The target is a DUF1934 domain-containing protein from Clostridia: MKKDVLIEVENTQTLGGRDEKYTVSVNGTLEYDDGRYKLTYTEYDGELKGCKTFVTVEGDSVSVAREGGYSTELKLKNGERRTSVYSTPYGEFSLGLFTNRIFSDMSENGGTLETEYTIEFAPDSKALNSMKITVSEGKVEDV

The starting design is a 76-residue minibinder: MRVVRFKDEDGKDLDIVFLLKDKLPIEVIYVKGEEEDRFVFKHGDKEVTIKVSELLGSFDRIPKALEKVIKALKEQ

A model of the two together, with the target as the first chain:
């Protein structure tokens, strides 16, 4: 099953007591197959313009992959540390992330996905990252 | 290919690794600052500094931030 949807993404990072927030609203597709949900959309603004983004939700796991000029894959599993890899023209960059929380009420008609993960690269330096995605049926043609 | 493991100022390894395709010998040092922490990328006598918030601030920006730093380091 594949449907046209409006996808609203809200990203927040807290580092050193400072918050940075980024939101985007984009038309995309929602695919559903036996408990696995896949969102697909093309970035049309900002530093990732032109990249195709895939968000997959299955059980307590979330994957965010981007393709285009840069290749990235964020792998999250609730309560686990996972390695994420980023491809650049100069090589591969990798780091570990700990997934603090995943919430999903996604259905074939849309829903909400929330993830929270921490990048811990030094004993007293942590980046807390939050991503909220809201999916609704239909699309917005004049935005 | 060269393995570049990020280190702190005491020389301890951080949990960040860069598998550099280039043969350029690069070191990366995490430096604590009073306002913001930074990564210092070094090659010989040349340095390029980037804020931790700029490199790791958004999952979306990491690949482009790395490319900018490496380009700047090579152009010096």
């Amino acid at each position: 099953m594949k449907k046209d949807v409006l996808i609203e993404v809200e990203n927040t990072q807290t580092l050193g007591g400072r918050d940075e927030k980024y939101t985007v609203s984009v038309n995309g597709t929602l695919e559903y197959d036996d408990g696995r949900y896949k969102l697909t959309y093309t970035e049309y603004d900002g530093e990732l313009k032109g990249c195709k983004t895939f968000v997959t939700v299955e059980g307590d796991s979330v994957s965010v992959a981007r393709e285009g000029g840069y290749s990235t894959e964020l792998k999250l599993k609730n309560g686990e540390r996972r390695t994420s890899v980023y491809s650049t023209p100069y090589g591969e960059f990798s780091l570990g992330l700990f997934t603090n929380r995943i919430f999903s009420d996604m259905s074939e008609n849309g829903g909400t996905l929330e993830t929270e993960y921490t990048i811990e690269f030094a004993p007293d330096s942590k980046a807390l990252n939050s991503m909220k995605i809201t999916v609704s049926e239909g699309k917005v043609e004049d935005v | 290919m060269r393995v570049v493991r990020f280190k702190d100022e005491d020389g301890k390894d951080l949990d960040i690794v860069f598998l550099l395709k280039d043969k350029l010998p690069i070191e990366v040092i995490y430096v604590k600052g009073e306002e913001e922490d930074r990564f210092v990328f070094k090659h010989g006598d040349k340095e390029v500094t980037i804020k931790v918030s700029e490199l790791l601030g958004s999952f979306d920006r990491i690949p482009k931030a790395l490319e900018k730093v490496i380009k700047a380091l090579k152009e010096q």

The site is a stretch of the target's β-sheet and its adjoining loops. The binder's second strand pairs with the target's backbone at Glu92 and Ser94, while its helices lie against the sheet. The target presents the aromatic rings of Tyr70, Tyr86, Tyr90, Phe93 and Phe121, with charged residues around them.

All structures, and all verdicts on binding, come from computation rather than measurement. Each candidate is compared with the parent, the best design so far, and every swap is made in the binder.

Does the candidate with Phe6 to Leu and Val17 to Leu hold the target more tightly in the model?

Result: Seemingly not; its predicted grip loosens greatly. In the parent, loop residue Phe6 rests on target Phe93, and strand residue Val17 forms a backbone hydrogen bond with target Ser94. The candidate cannot be placed reliably, so its contacts are unknown. Losing an aromatic ring and a β-branched residue suited to strands could both matter, but the swaps cannot be separated.

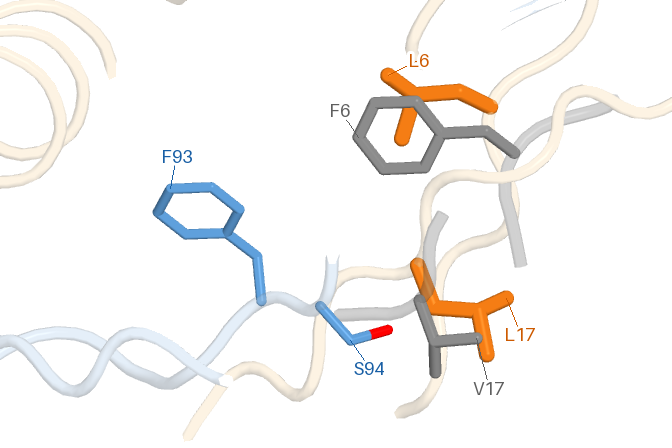
Phe6 to Leu and Val17 to Leu beside target Phe93 and Ser94, with old side chains gray, new ones orange and target residues blue. In every panel, a dashed line is a polar contact in that particular model; the description keeps to bonds found in a majority of the models.

In which direction does Asp60 to Val push predicted binding?

Result: Nowhere; it stays about level. Asp60, in the second helix, touches target Leu48 and forms a salt bridge with target Arg66. Valine gives up the charge but lies against both residues, so nonpolar contact may make up for the bridge. The parent stays.

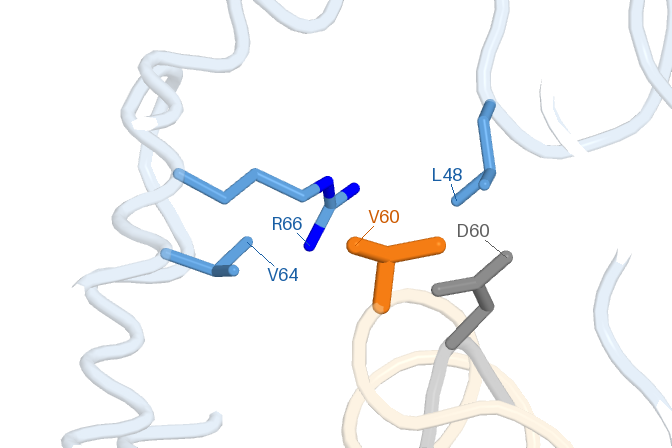
Asp60 to Val, with target Leu48, Val64 and Arg66.

With Asp15 to Glu and Arg61 to Lys, would you expect a stronger or weaker binder?

Result: Neither; the prediction is comparable to before. Loop residue Asp15 loses its salt bridge to target Arg81, and helix residue Arg61 loses its bridge to target Glu20. The replacements keep the charges but only graze the target. Neither bridge appears essential, perhaps because water competes for such charged groups.

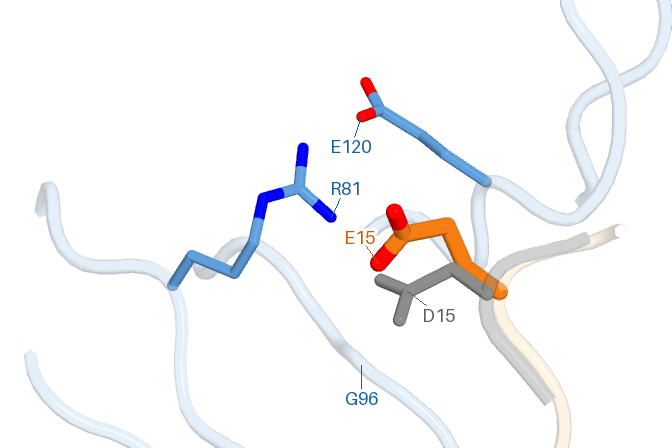
Asp15 to Glu, with target Arg81, Gly96 and Glu120.

How would Phe18 to Met with Pro63 to Val change the modelled engagement with the target?

Result: It weakens predicted engagement. Phe18, on the pairing strand, spreads across target Tyr90, Gly91, Glu92 and Phe93, whereas methionine keeps only Phe93. In the second helix, valine retains proline's contacts with target Tyr70 and Thr72 but loses Thr88. Both swaps reduce packing, and either could be responsible.

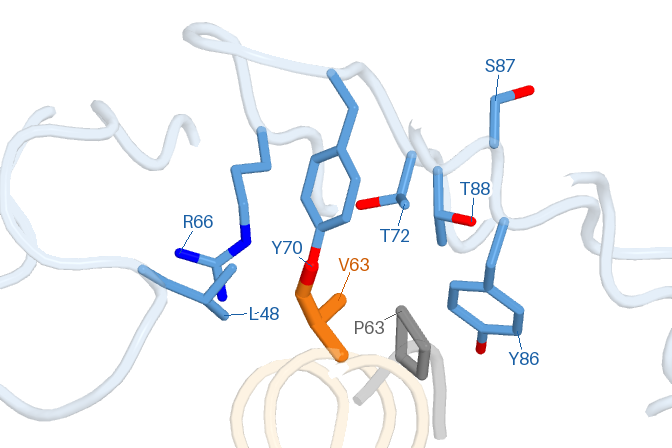
Pro63 to Val, with target residues including Tyr70, Thr72, Tyr86 and Thr88.

Should we expect Glu67 to Gln with Ile70 to Lys to leave binding intact, or change it?

Result: Change it, for the worse, in the prediction. Glu67, in the second helix, hydrogen-bonds to target Tyr70 and leans on target Tyr90; glutamine loses the bond and makes only faint contact. Lysine still reaches Tyr90 but puts a charge where isoleucine offered a nonpolar surface. Either change may suit these tyrosines less well.

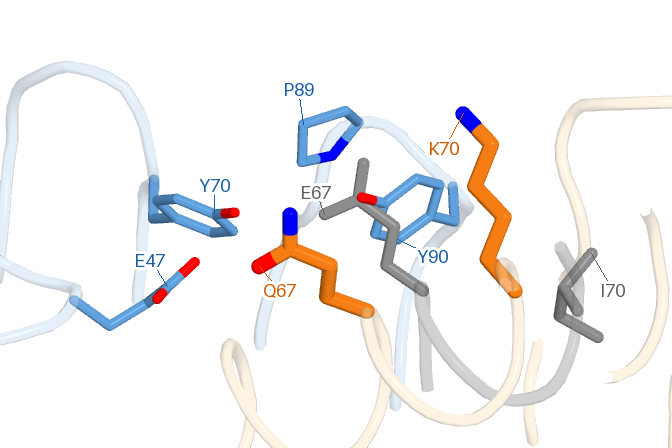
Glu67 to Gln and Ile70 to Lys, with target Glu47, Tyr70, Pro89 and Tyr90.

Is Leu20 to Met with Glu36 to Asp predicted to favour binding?

Result: It is predicted to be neutral. Strand residue Leu20 sits against target Tyr90, which methionine merely brushes. In a loop, the shorter aspartate preserves Glu36's salt bridge with target Arg18. The reduced contact at position 20 seems tolerable, and the parent stays.

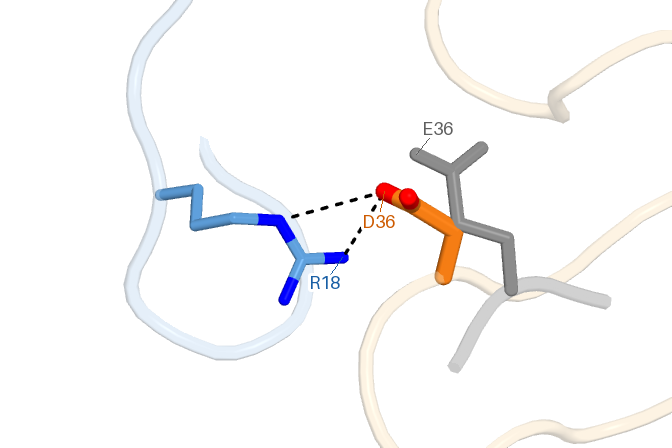
Glu36 to Asp, with target Arg18.

Does the candidate with Lys32 to Leu and Lys64 to Tyr have a tighter modelled hold?

Result: Seemingly not; its predicted grip stays similar. Leucine removes loop residue Lys32's salt bridge with target Asp124 and finds no lasting contact. In the second helix, tyrosine settles against target Glu47, Leu48 and Tyr70, where lysine made little contact. A loss and a gain may cancel, or both may be minor.

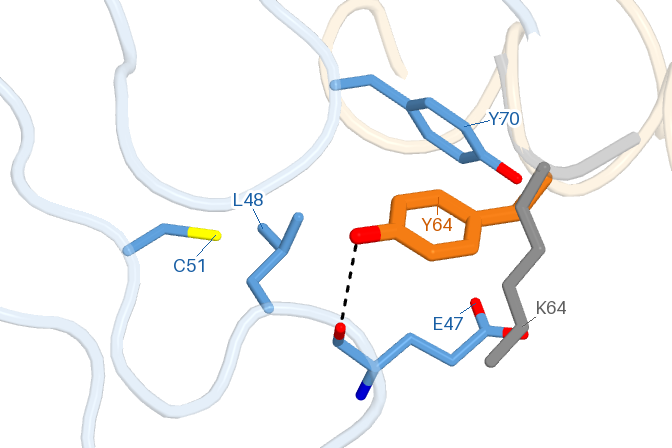
Lys64 to Tyr, with target Glu47, Leu48, Cys51 and Tyr70.

Which way do Tyr30 to Arg and Glu35 to Phe push computed binding?

Result: Neither way; it stays roughly put. Tyr30, on the third strand, lies against target Phe121, Ala122 and Ser125. Arginine keeps its hydrogen bond to Ser125 and trades the packing for a salt bridge with target Asp124, apparently a fair exchange. Loop position 35 goes from no stable contact to just skimming target Gly16.

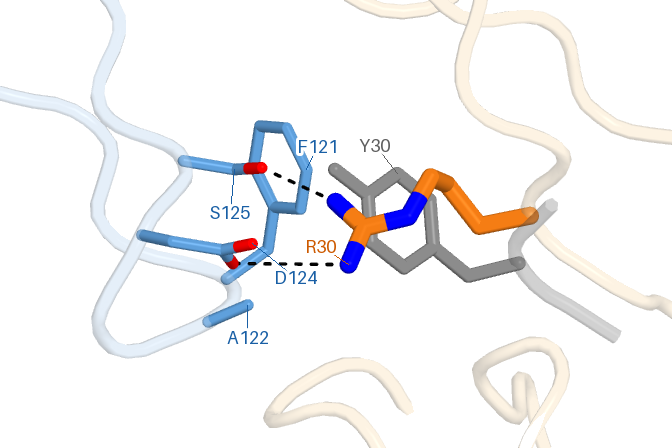
Tyr30 to Arg, with target Phe121, Ala122, Asp124 and Ser125.

If Asp15 to Asn were made, would the model call the binder stronger or weaker?

Result: Neither; predicted binding is much as before. The neutral amide gives up the salt bridge with target Arg81, and the residue instead rests on target Phe121 and hydrogen-bonds to it, backbone to backbone. As with glutamate here, the bridge seems dispensable.

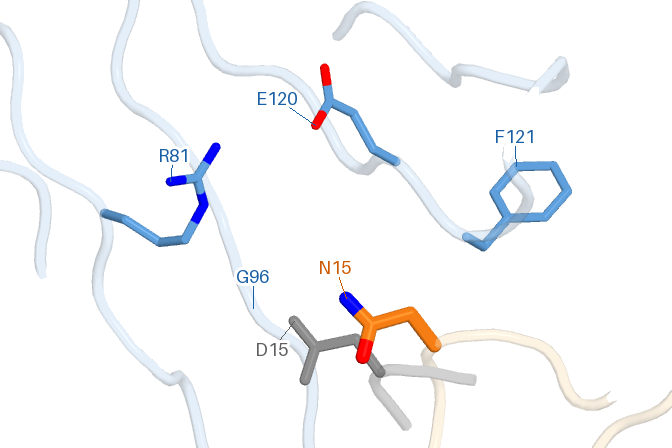
Asp15 to Asn, with target Arg81, Gly96, Glu120 and Phe121.

How would Phe59 to Pro alter predicted engagement?

Result: It leaves predicted engagement essentially unchanged. Phe59 covers target Thr72, Glu73, Leu74 and Tyr86, and proline keeps only Tyr86. Proline is often comfortable at the start of a helix, as here, but the contacts do not explain why losing so much packing costs so little.

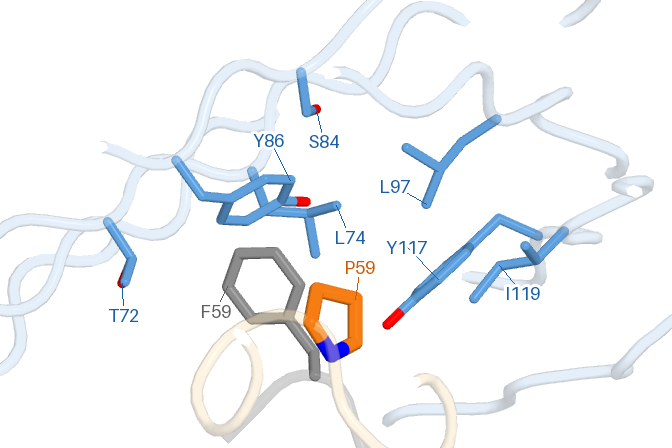
Phe59 to Pro, with target residues including Thr72, Leu74 and Tyr86.

Should we expect Ser58 to Pro with Leu66 to Ala to preserve binding, or change it?

Result: The prediction leaves it largely intact. Loop residue Ser58 hardly reaches target Gln13, while proline lies against target Glu20. In the second helix, alanine still touches target Phe93 as leucine did, although binder Ile16 and Leu56 lose that ring. A small side chain seems acceptable at 66, at least alongside this proline.

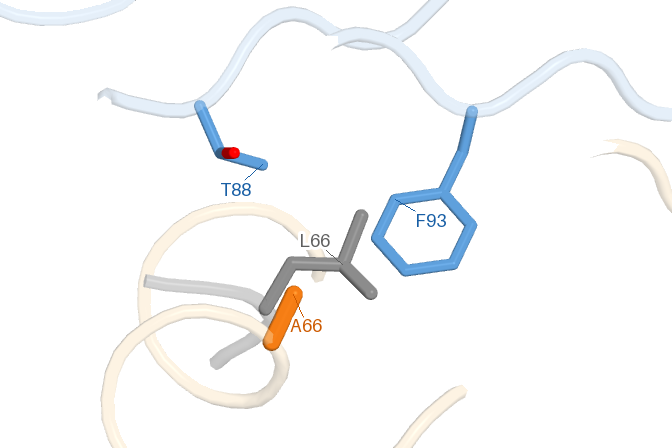
Leu66 to Ala, with target Thr88 and Phe93.

Is Arg61 to Leu a favourable change in the model?

Result: Neutral, with no clear predicted benefit or harm. The salt bridge to target Glu20 gives way to nonpolar contact with target Leu48. Together with the earlier lysine, this suggests that position 61 is permissive. The starting design remains the parent.

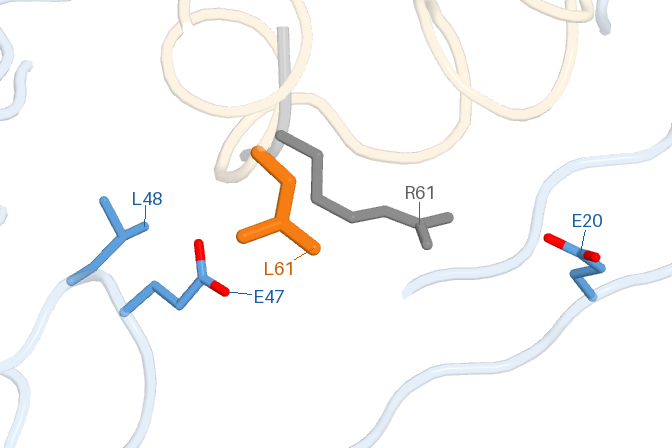
Arg61 to Leu, with target Glu20, Glu47 and Leu48.

Does the Ile16 to Met candidate hold on more tightly in the model?

Result: Seemingly yes; its predicted grip tightens. Ile16, on the pairing strand, sits against target Phe93 and Phe121. Methionine keeps both and also reaches target Leu95, so its longer, flexible chain probably fills this hydrophobic patch better. Neighbouring binder Asp15 gains a backbone hydrogen bond with target Gly96, though contacts with target Ala122 slip away. This candidate becomes the parent.

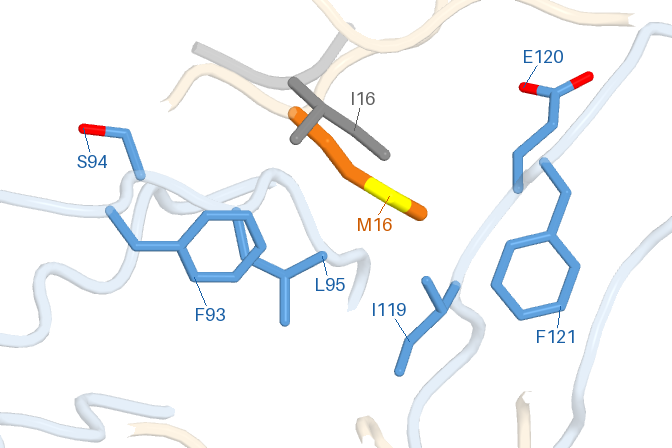
Ile16 to Met, with target residues including Phe93, Leu95 and Phe121.

In which direction does Lys68 to Tyr move predicted binding?

Result: Downward, by the prediction. In the current parent, Lys68 in the second helix forms a salt bridge with target Glu47. Tyrosine makes no lasting contact, and binder Leu56 loses its contacts with target Phe93 and Asn129 while gaining Leu95. The uncompensated bridge may explain the drop, as may that shift. The swap is discarded.

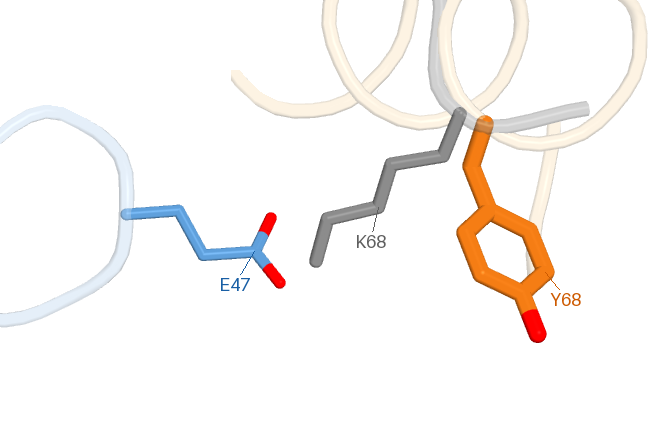
Lys68 to Tyr, with target Glu47.

With Leu66 to Tyr and Glu67 to Lys, would you predict a stronger or weaker binder?

Result: Much weaker, as computed. Leu66 lies on target Thr88 and Phe93; tyrosine leaves both for target Tyr90. Lysine loses Glu67's hydrogen bond to target Tyr70 and its packing against target Pro89 and Tyr90. Since alanine was tolerated at 66, tyrosine may be too bulky. Both candidates that replace Glu67 fare worse in the model, but each carries another swap, so blame remains uncertain.

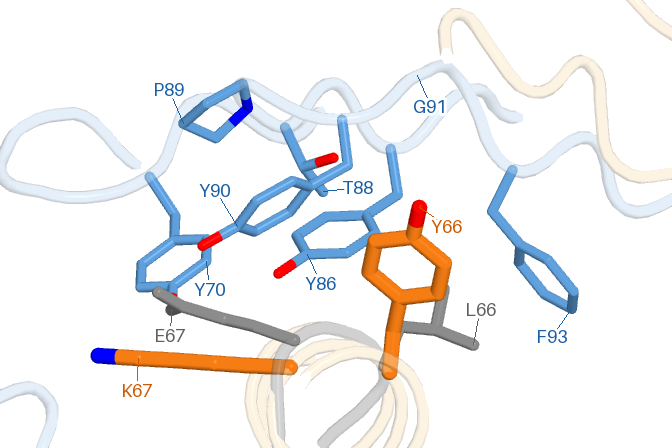
Leu66 to Tyr and Glu67 to Lys, with target residues including Tyr70, Thr88, Tyr90 and Phe93.

How would Asp8 to Ala with Lys74 to Phe affect modelled engagement?

Result: It strengthens predicted engagement. Loop position 8 stays marginal, grazing target Ala122 as aspartate and target Phe121 as alanine. Near the end of the second helix, phenylalanine takes over lysine's contact with target Tyr90. Ring against ring is a plausible gain, but removing the aspartate could also contribute. Both swaps are carried forward.

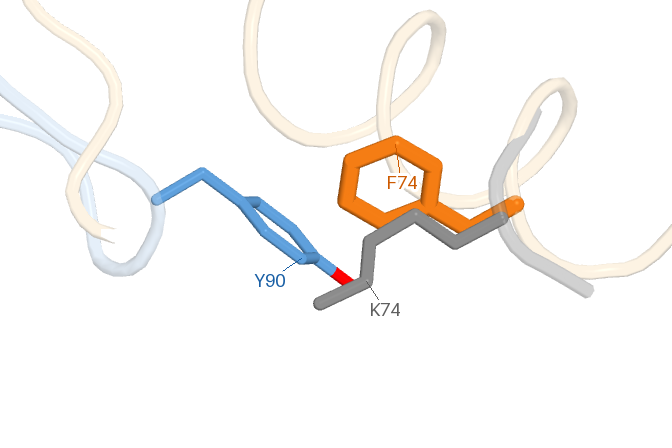
Lys74 to Phe, with target Tyr90.

The best design overall carries Asp8 to Ala, Ile16 to Met and Lys74 to Phe. It is predicted to bind far better than the start, with a confidently modelled interface.

Its sequence is: MRVVRFKAEDGKDLDMVFLLKDKLPIEVIYVKGEEEDRFVFKHGDKEVTIKVSELLGSFDRIPKALEKVIKALFEQ

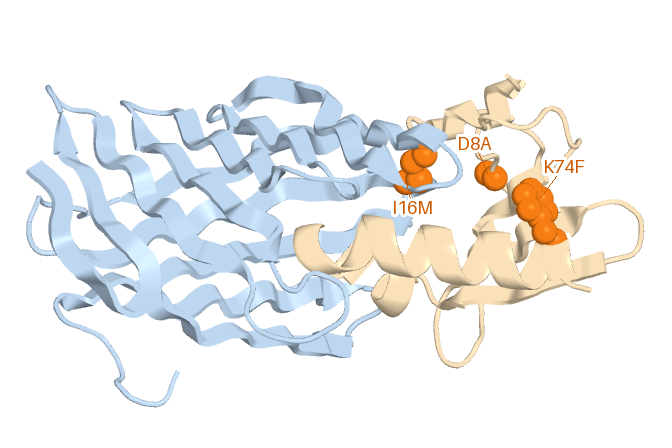
The final complex, with the target pale blue, the binder pale orange and side chains that differ from the start as orange spheres.

For this target, the predictions favour a binder strand that pairs with the target's backbone at Glu92 and Ser94, flanked by hydrophobic packing. Binder position 16 is best supported: a long, flexible nonpolar chain there spans target Phe93, Leu95 and Phe121. Binder Phe6, Val17, Phe18 and Pro63 are worth keeping, though the evidence comes from paired swaps.

Around target Tyr90, the predictions favour nonpolar or aromatic binder residues such as Phe18, Ile70 and Phe74, the last tested only with Ala8. They also favour binder Glu67 for its hydrogen bond to target Tyr70, a small or medium aliphatic residue at 66, and lysine over tyrosine at 68.

Binder positions 15 and 59 to 61 look permissive, and reworking the salt bridges at 15, 32, 60 and 61 brings no predicted gain. The changes to avoid, on these predictions, are those that disturb the strand pairing, push a bulky ring into position 66, or strip contacts from the target's Tyr70 and Tyr90.